# Editing a minibinder against a Microvirga single-stranded DNA-binding protein

The target is single-stranded DNA-binding protein from Microvirga, possibly one domain of it.

Target sequence: MAPQHTFVISGTLNEQTSQNSVSLMGTIVLEGVTFEVRTQQKVARDRKRYQAVSGRSAAGEVLKGAIFTFVLTDADKTAKRPCFKGKLNRGSKVYHIAGWYNSTPDGEVIRVGENKRKATPASDERACPPTAQMGA

Starting binder sequence: GEPPLSDAEYERSQMYMLYIDEAFEYSPRAARRLYRRLRRRASPRDRRLIRLAFRNVRDMVADEEAQ

Here is the predicted structure of the unmutated complex.
Amino acid sequence: MAPQHTFVISGTLNEQTSQNSVSLMGTIVLEGVTFEVRTQQKVARDRKRYQAVSGRSAAGEVLKGAIFTFVLTDADKTAKRPCFKGKLNRGSKVYHIAGWYNSTPDGEVIRVGENKRKATPASDERACPPTAQMGA
Amino acid sequence: GEPPLSDAEYERSQMYMLYIDEAFEYSPRAARRLYRRLRRRASPRDRRLIRLAFRNVRDMVADEEAQ
């Protein structure tokens, strides 16, 4: 019914911390088009906080979006858990994205990729979330 | 209502959001089970943060599914 899409999504963001607020800056590449992006923390209804994404390509195309961030321990980073998830709007196109911390020779960055649902593990060793298993 | 969260309290809620989001990747039932377990073991203060974390992730997942 609905066509399946595979989006080529990449990017690199750096965290910027100022006055107890974290924002992200860098680039996101969507289907070969590079957008320079920044985020700004905003407060929505019900005291939810999110990062509002604003971006622009060299040709002037506008990218908008919203992401929410997680706080990761060192163990979470080693386990390759995401540090953010969200979505981007490029005109009528919607991209579901996630970010992961990655170490480089110049320091820690955030790599951007597609947020795909994991396959449901029918007979996988991971039957429930790791924290819940440890708290039995 | 409830008082506003401090930045430190919100960051602590963001830690809970991570694991609740991971549970939603398995199923909504897994996420609700984790939520109840976390609340049962949490201090009274953390129960507020876990509730906020669950609501935030639930709303984000619903938005993703609605496209």

Every structure and binding outcome here is a prediction from a modeled interface, not a measurement.

## 1. Tyr19Ile

Does Tyr19Ile, in the binder's first helix, reduce affinity for the target?

Yes, predicted affinity falls sharply. Tyr19 hydrogen-bonds to the target's Asp76 and lies against Asp76, Arg81 and Thr131. Isoleucine has neither the hydroxyl nor the ring, which may explain why this mutant cannot be placed reliably on the target.

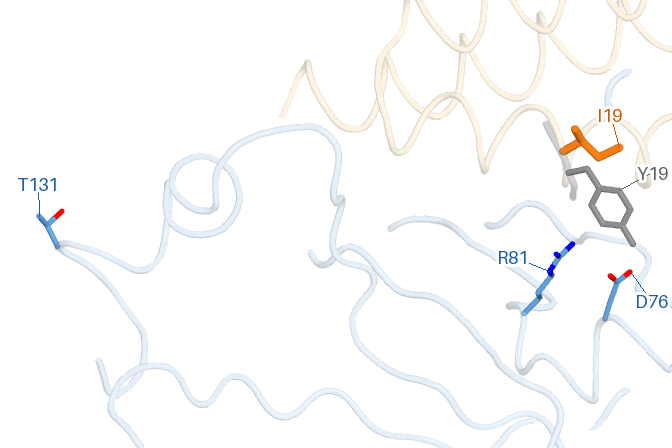
Tyr19Ile, with the old side chain in gray, the new one in orange and the target's Asp76, Arg81 and Thr131 in blue. In every panel, a dashed line is a polar contact in that particular model; the description keeps to bonds found in a majority of the models.

## 2. Asp7Gln

A colleague thinks Asp7Gln, in the first helix, binds more poorly than the best design so far. Is that so?

No, predicted binding is comparable. The salt bridge to the target's Arg49 becomes a hydrogen bond, and the binder's Gln67 gains contact with the target's His96. A neutral polar partner seems enough for Arg49. The edit is not kept.

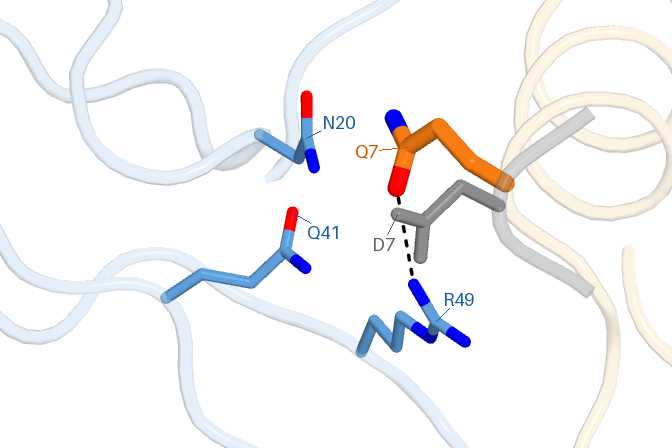
Asp7Gln beside the target's Asn20, Gln41 and Arg49.

## 3. Asp7Pro

True or false: Asp7Pro strengthens binding.

False; modeled binding gets weaker. Proline gives up the salt bridge to the target's Arg49 and makes no lasting contact in its place. The binder's Glu11 now touches the target's Val71, but apparently cannot make up for the missing polar link.

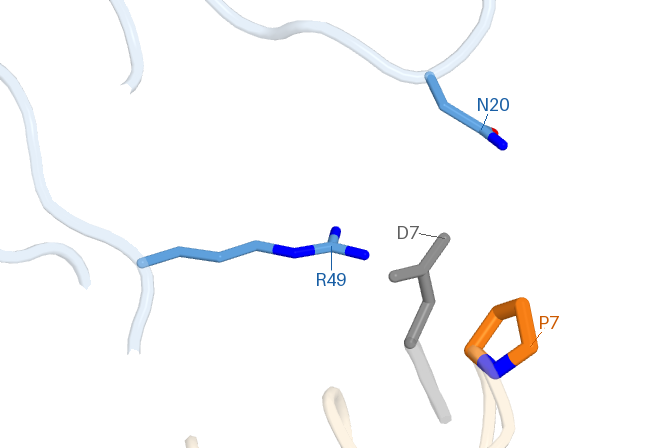
Asp7Pro with the target's Asn20 and Arg49.

## 4. Met17Ile

Suppose Met17Ile is introduced in the first helix. What happens to binding?

It is predicted to drop steeply. Met17 rests against the target's Phe68 and Phe70, whereas the mutant finds no dependable binding position. Both side chains are hydrophobic, so shape is the likely issue: isoleucine is shorter and branches near the backbone, while methionine can bend to fit the rings.

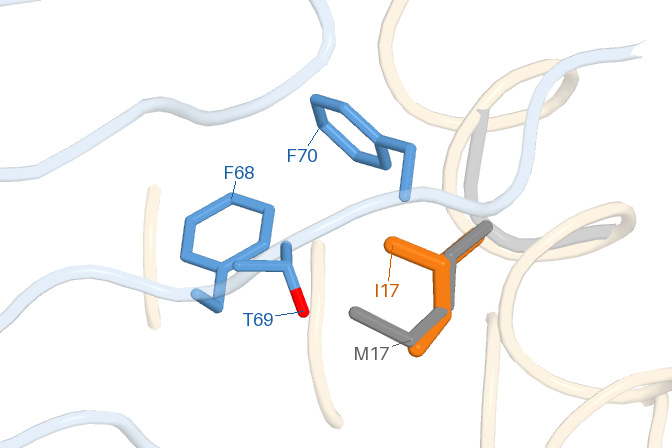
Met17Ile laid onto the earlier design's pose, with the target's Phe68, Thr69 and Phe70.

## 5. Glu22Arg

Does Glu22Arg, in the first helix, compromise binding relative to the best design so far?

Yes, the prediction is for weaker binding. Glu22 forms a salt bridge with the target's Arg81. The new arginine still touches Arg81, but sets one positive charge beside another, and the binder's Tyr19 loses its own contact there. Trading attraction for repulsion probably accounts for the decline.

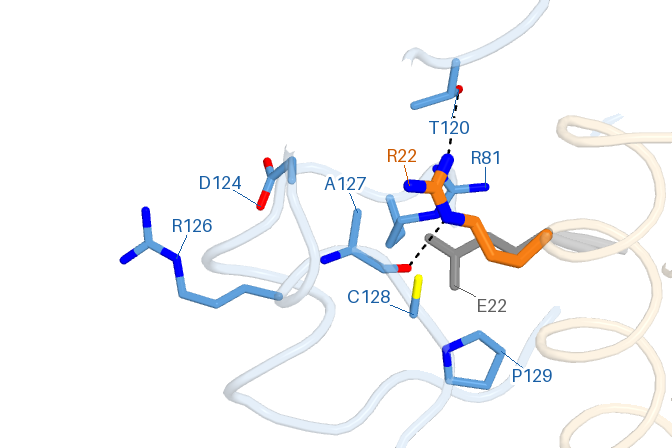
Glu22Arg with the target's Arg81, Asp124 and Arg126 among the surrounding residues.

## 6. Asp7Asn

Does Asp7Asn lower the binder's affinity?

No, computed affinity stays about the same. Like glutamine, asparagine replaces the salt bridge to the target's Arg49 with a hydrogen bond, and the binder's Glu11 also picks up the target's Val71. Taken with proline, these edits suggest that the polar link matters more than the charge. Asp7 stays.

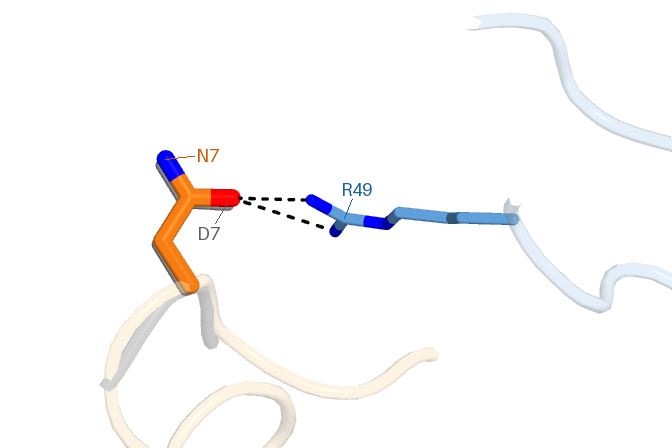
Asp7Asn and the target's Arg49, with the old binder laid onto the new pose.

## 7. Leu5Phe

Would a colleague have grounds to expect poorer binding from Leu5Phe, in the binder's opening loop?

No, modeled binding is similar. The backbone hydrogen bond to the target's Arg49 survives, as it can with many side chains. The ring adds contact with the target's Arg47 while the binder's Tyr19 loses contact with the target's Arg81, and the two changes may offset each other. Leu5 stays.

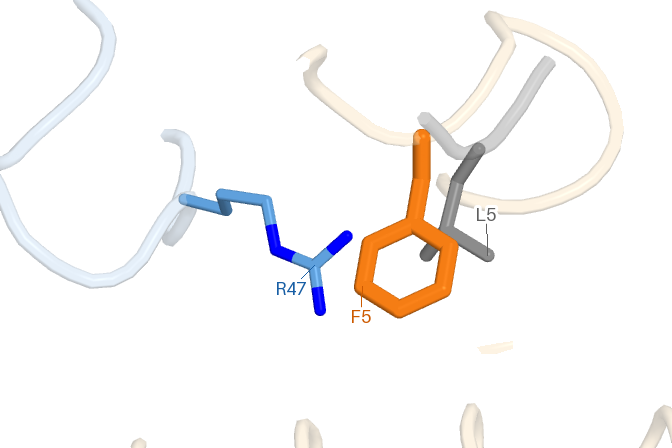
Leu5Phe next to the target's Arg47.

## 8. Leu52Tyr

True or false: Leu52Tyr, in the third helix, strengthens binding.

True, predicted binding improves. Leu52 only grazes the target's Asp46. Tyrosine reaches farther, lying against the target's Lys48 and hydrogen-bonding to the backbone of its Arg49. The binder's Tyr10 gives up its own bond to that backbone, so the gain may come mainly from the added packing. This mutant becomes the best design so far.

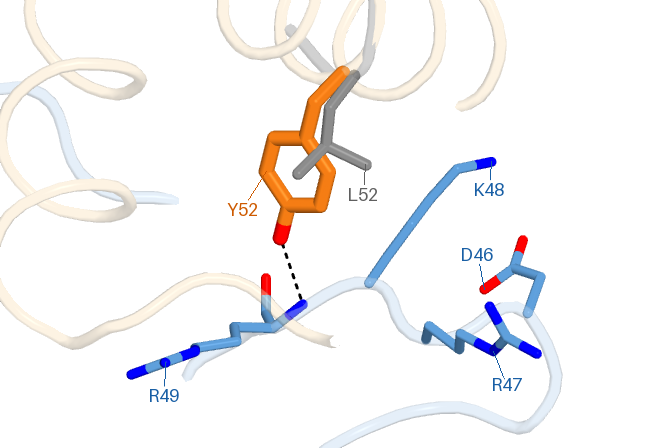
Leu52Tyr with the target's Asp46, Arg47, Lys48 and Arg49.

## 9. Tyr10Gln

What happens to binding if Tyr10Gln is now made in the first helix?

Computed binding decreases. Glutamine still touches the target's Arg49, but the binder's Tyr52 loses both its contact with the target's Lys48 and its hydrogen bond to the Arg49 backbone. The Tyr10 ring may help hold this part of the interface in position.

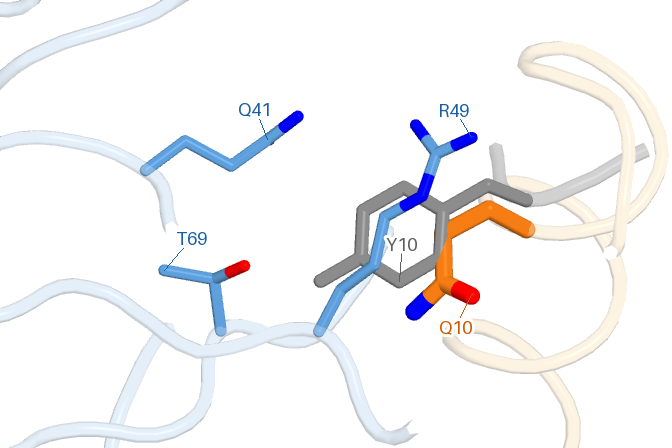
Tyr10Gln with the target's Gln41, Arg49 and Thr69.

## 10. Asp21Met

Does Asp21Met, in the first helix, compromise binding?

Yes, severely, according to the prediction. In the best design so far, Asp21 touches the target's Phe70 and Lys85 and forms salt bridges with its Lys85 and Arg117. Methionine cannot pair with either charge, a likely reason that no trustworthy arrangement of the complex emerges.

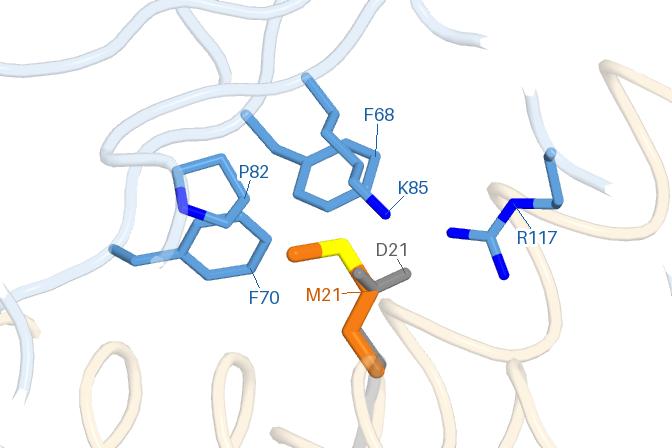
Asp21Met laid onto the earlier design's pose, with target residues including Phe70, Lys85 and Arg117.

## 11. Leu18Trp

Does Leu18Trp, in the first helix, reduce affinity?

Yes, the predicted loss is large. Leu18 nestles among the target's Phe70, Leu72, Asp76 and Arg81. With tryptophan, the binder's placement becomes uncertain, suggesting that the bulky double ring overfills a space suited to leucine.

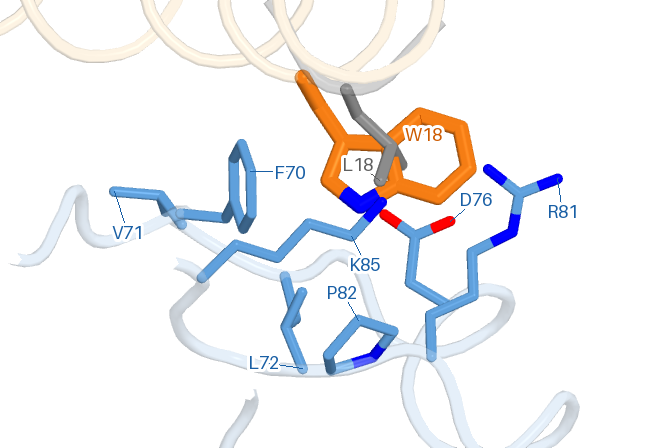
Leu18Trp among target residues including Phe70, Leu72, Asp76 and Arg81.

## 12. Arg55Met

A colleague expects Arg55Met, in the third helix, to bind more poorly than the best design so far. Does that hold?

No, the two are predicted to bind about equally. Arg55 merely brushes the target's Lys48, and methionine makes no consistent contact, so there seems little to lose or gain. The edit is set aside.

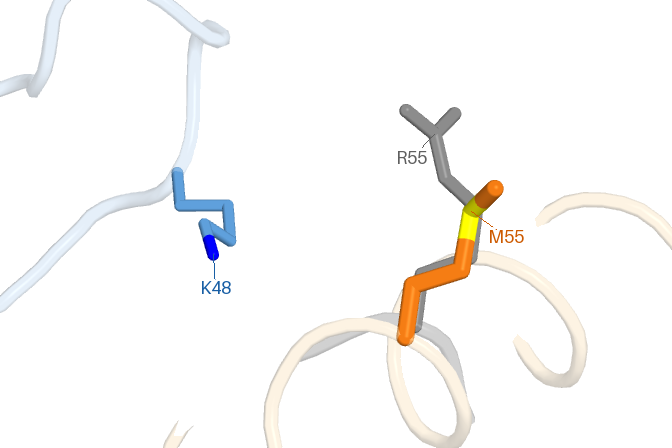
Arg55Met near the target's Lys48.

## 13. Glu64Phe

True or false: Glu64Phe, in the third helix, strengthens binding.

False; predicted binding is far weaker. Glu64 lies against the target's His96 and forms a salt bridge with its Arg117. The mutant has no convincing docked position, plausibly because phenylalanine removes the charge pair and brings a rigid ring into a polar spot.

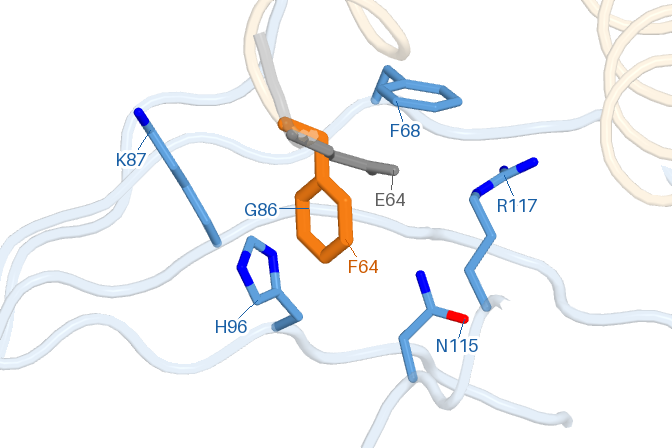
Glu64Phe laid onto the earlier design's pose, with target residues including Lys87, His96, Asn115 and Arg117.

## 14. Tyr10Asp

If Tyr10Asp is introduced, how does binding respond?

It falls a long way in the model. Aspartate touches the target's Arg49 but forms no salt bridge with it. The binder's Gln14 loses its hydrogen bond to the backbone of the target's Thr69, although the binder's Glu11 gains contact with the target's Val71. Both smaller polar replacements do worse than Tyr10, suggesting that its ring supports neighboring contacts.

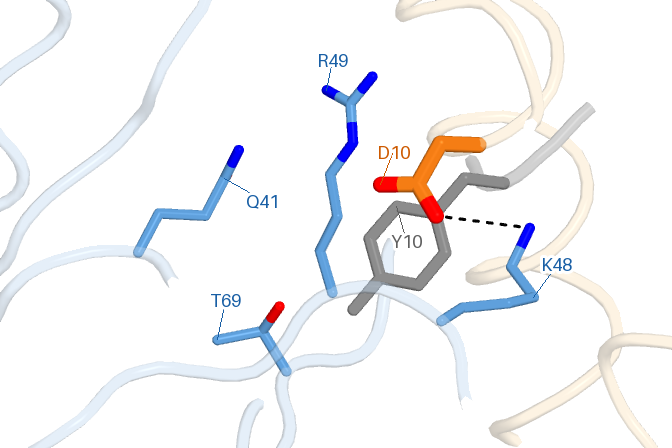
Tyr10Asp with the target's Gln41, Lys48, Arg49 and Thr69.

## 15. Asn56Met

Does Asn56Met, in the third helix, compromise binding relative to the best design so far?

No, it is a predicted improvement. Asn56 touches only the target's Lys48; methionine keeps that contact and also reaches its Phe68. A longer nonpolar chain probably suits both the lysine's hydrocarbon stem and the aromatic ring. The edit is carried forward with Leu52Tyr.

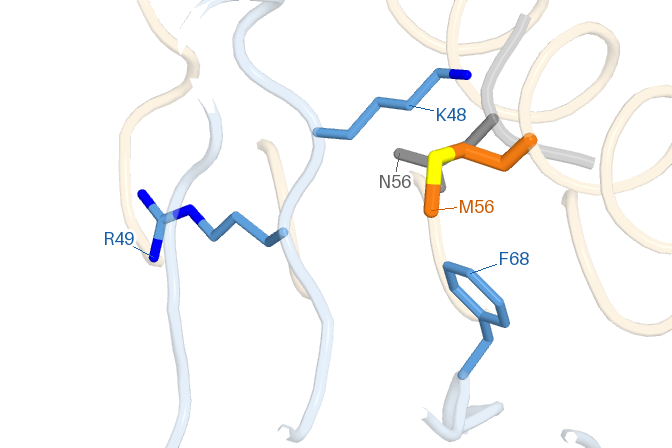
Asn56Met with the target's Lys48, Arg49 and Phe68.

## 16. Met15Gln

Does Met15Gln, in the first helix, reduce affinity?

No, it raises predicted affinity. Glutamine rests on the target's Val71 just as methionine does, and the binder's Tyr19 loses a contact with the target's Met134. These contacts do not explain the gain. The edit joins Leu52Tyr and Asn56Met in the best design so far.

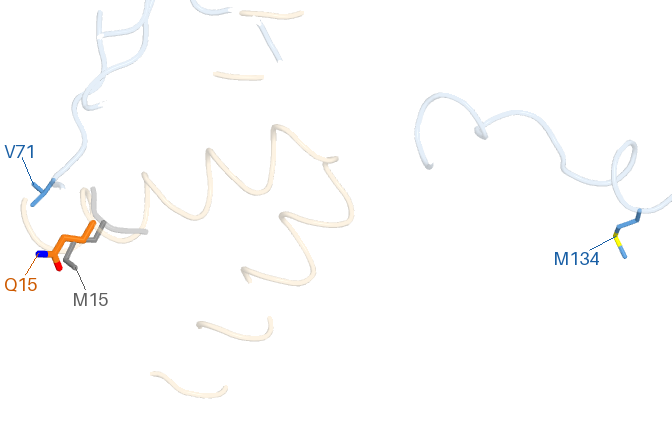
Met15Gln with the target's Val71 and Met134.

## 17. Pro28Val

Is it true, as a colleague suspects, that Pro28Val in the second helix weakens binding?

No, computed binding is comparable. Neither proline nor valine stays in touch with the target, which probably explains why the swap matters so little. Pro28 is retained.

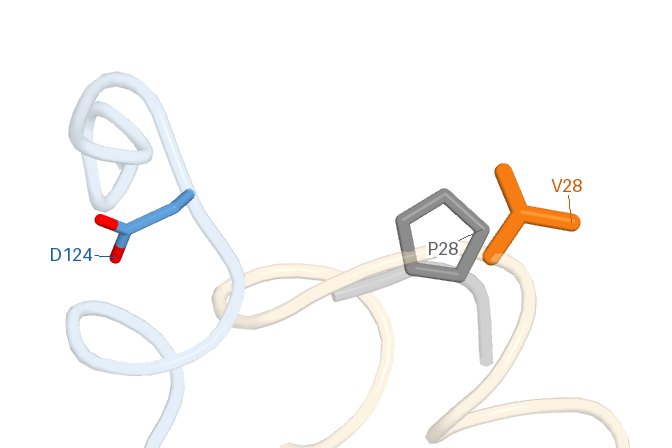
Pro28Val with the target's Asp124.

## 18. Gln15Ser

True or false: Gln15Ser strengthens binding.

False; predicted binding is essentially unchanged. The shorter serine hardly reaches the target's Val71, and the binder's Tyr19 no longer packs against the target's Asp76. Close packing on Val71 therefore seems dispensable at position 15. Gln15 stays.

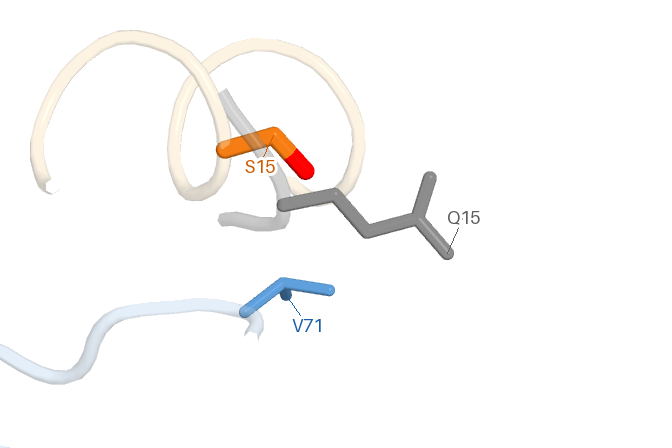
Gln15Ser beside the target's Val71.

## 19. Ser27Thr

Suppose Ser27Thr is made in the loop after the first helix. What happens to binding?

It stays put in the model. A glancing contact with the target's Ser123 gives way to an equally light one with its Asp124. The binder's Glu64 also loses its salt bridge to the target's Arg117 at no evident cost, so that bridge alone may not explain the Glu64Phe result. The edit is not kept.

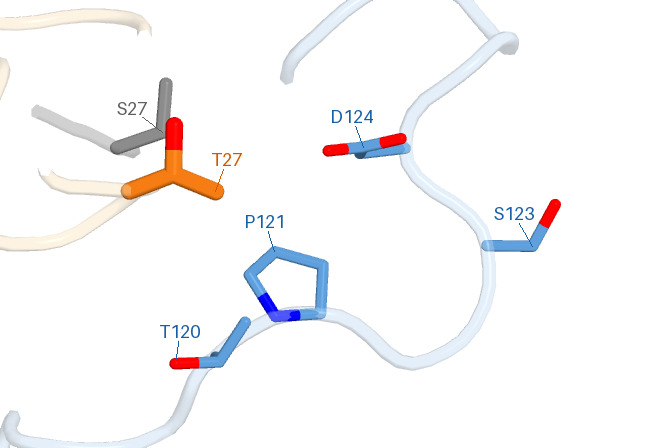
Ser27Thr with the target's Thr120, Pro121, Ser123 and Asp124.

## The final design

The best design overall carries Met15Gln/Leu52Tyr/Asn56Met. It is predicted to bind far better than the starting binder, with a confidently modeled interface.

Final binder sequence: GEPPLSDAEYERSQQYMLYIDEAFEYSPRAARRLYRRLRRRASPRDRRLIRYAFRMVRDMVADEEAQ

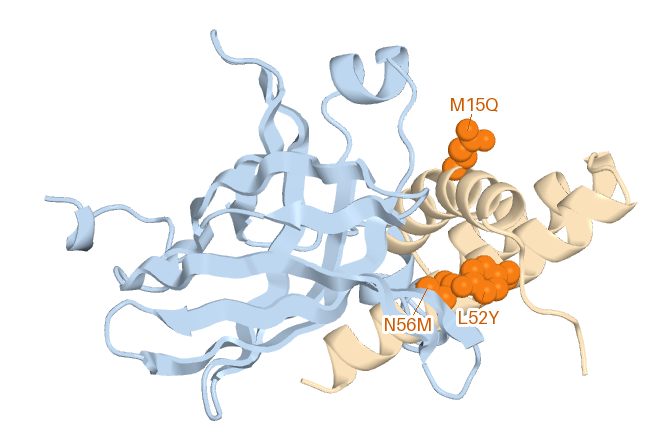
The whole final complex, with the target in pale blue, the binder in pale orange and the side chains that differ from the start as orange spheres.

## What this target wants from a binder

The predictions favor a well-fitted first helix over the target's Phe70, Leu72 and Asp76. On the binder, that means flexible Met17, moderately sized Leu18 and hydrogen-bonding Tyr19. The binder's Gln14, never edited, also hydrogen-bonds to the target's Thr69 and Val71.

Around this patch, the models favor acidic binder residues facing basic target ones: Asp21 with Lys85, Glu22 with Arg81, and Glu64 near Arg117. The binder's Glu25, Asp59 and Asp63 form further salt bridges, though their importance is untested.

Near the target's Lys48, Arg49 and Phe68, the predictions favor binder side chains with reach and packing surface: tyrosine at 10 and 52, and methionine at 56. Binder position 7 accepts aspartate, asparagine or glutamine as a partner for Arg49. Position 15 does better with glutamine than methionine and tolerates serine, while 5, 27, 28 and 55 are indifferent to the edits tried.

The binder changes that the predictions disfavor are proline at 7, smaller polar residues at 10, isoleucine at 17 or 19, extra bulk at 18, a positive charge at 22, and hydrophobic replacements for the acids at 21 and 64.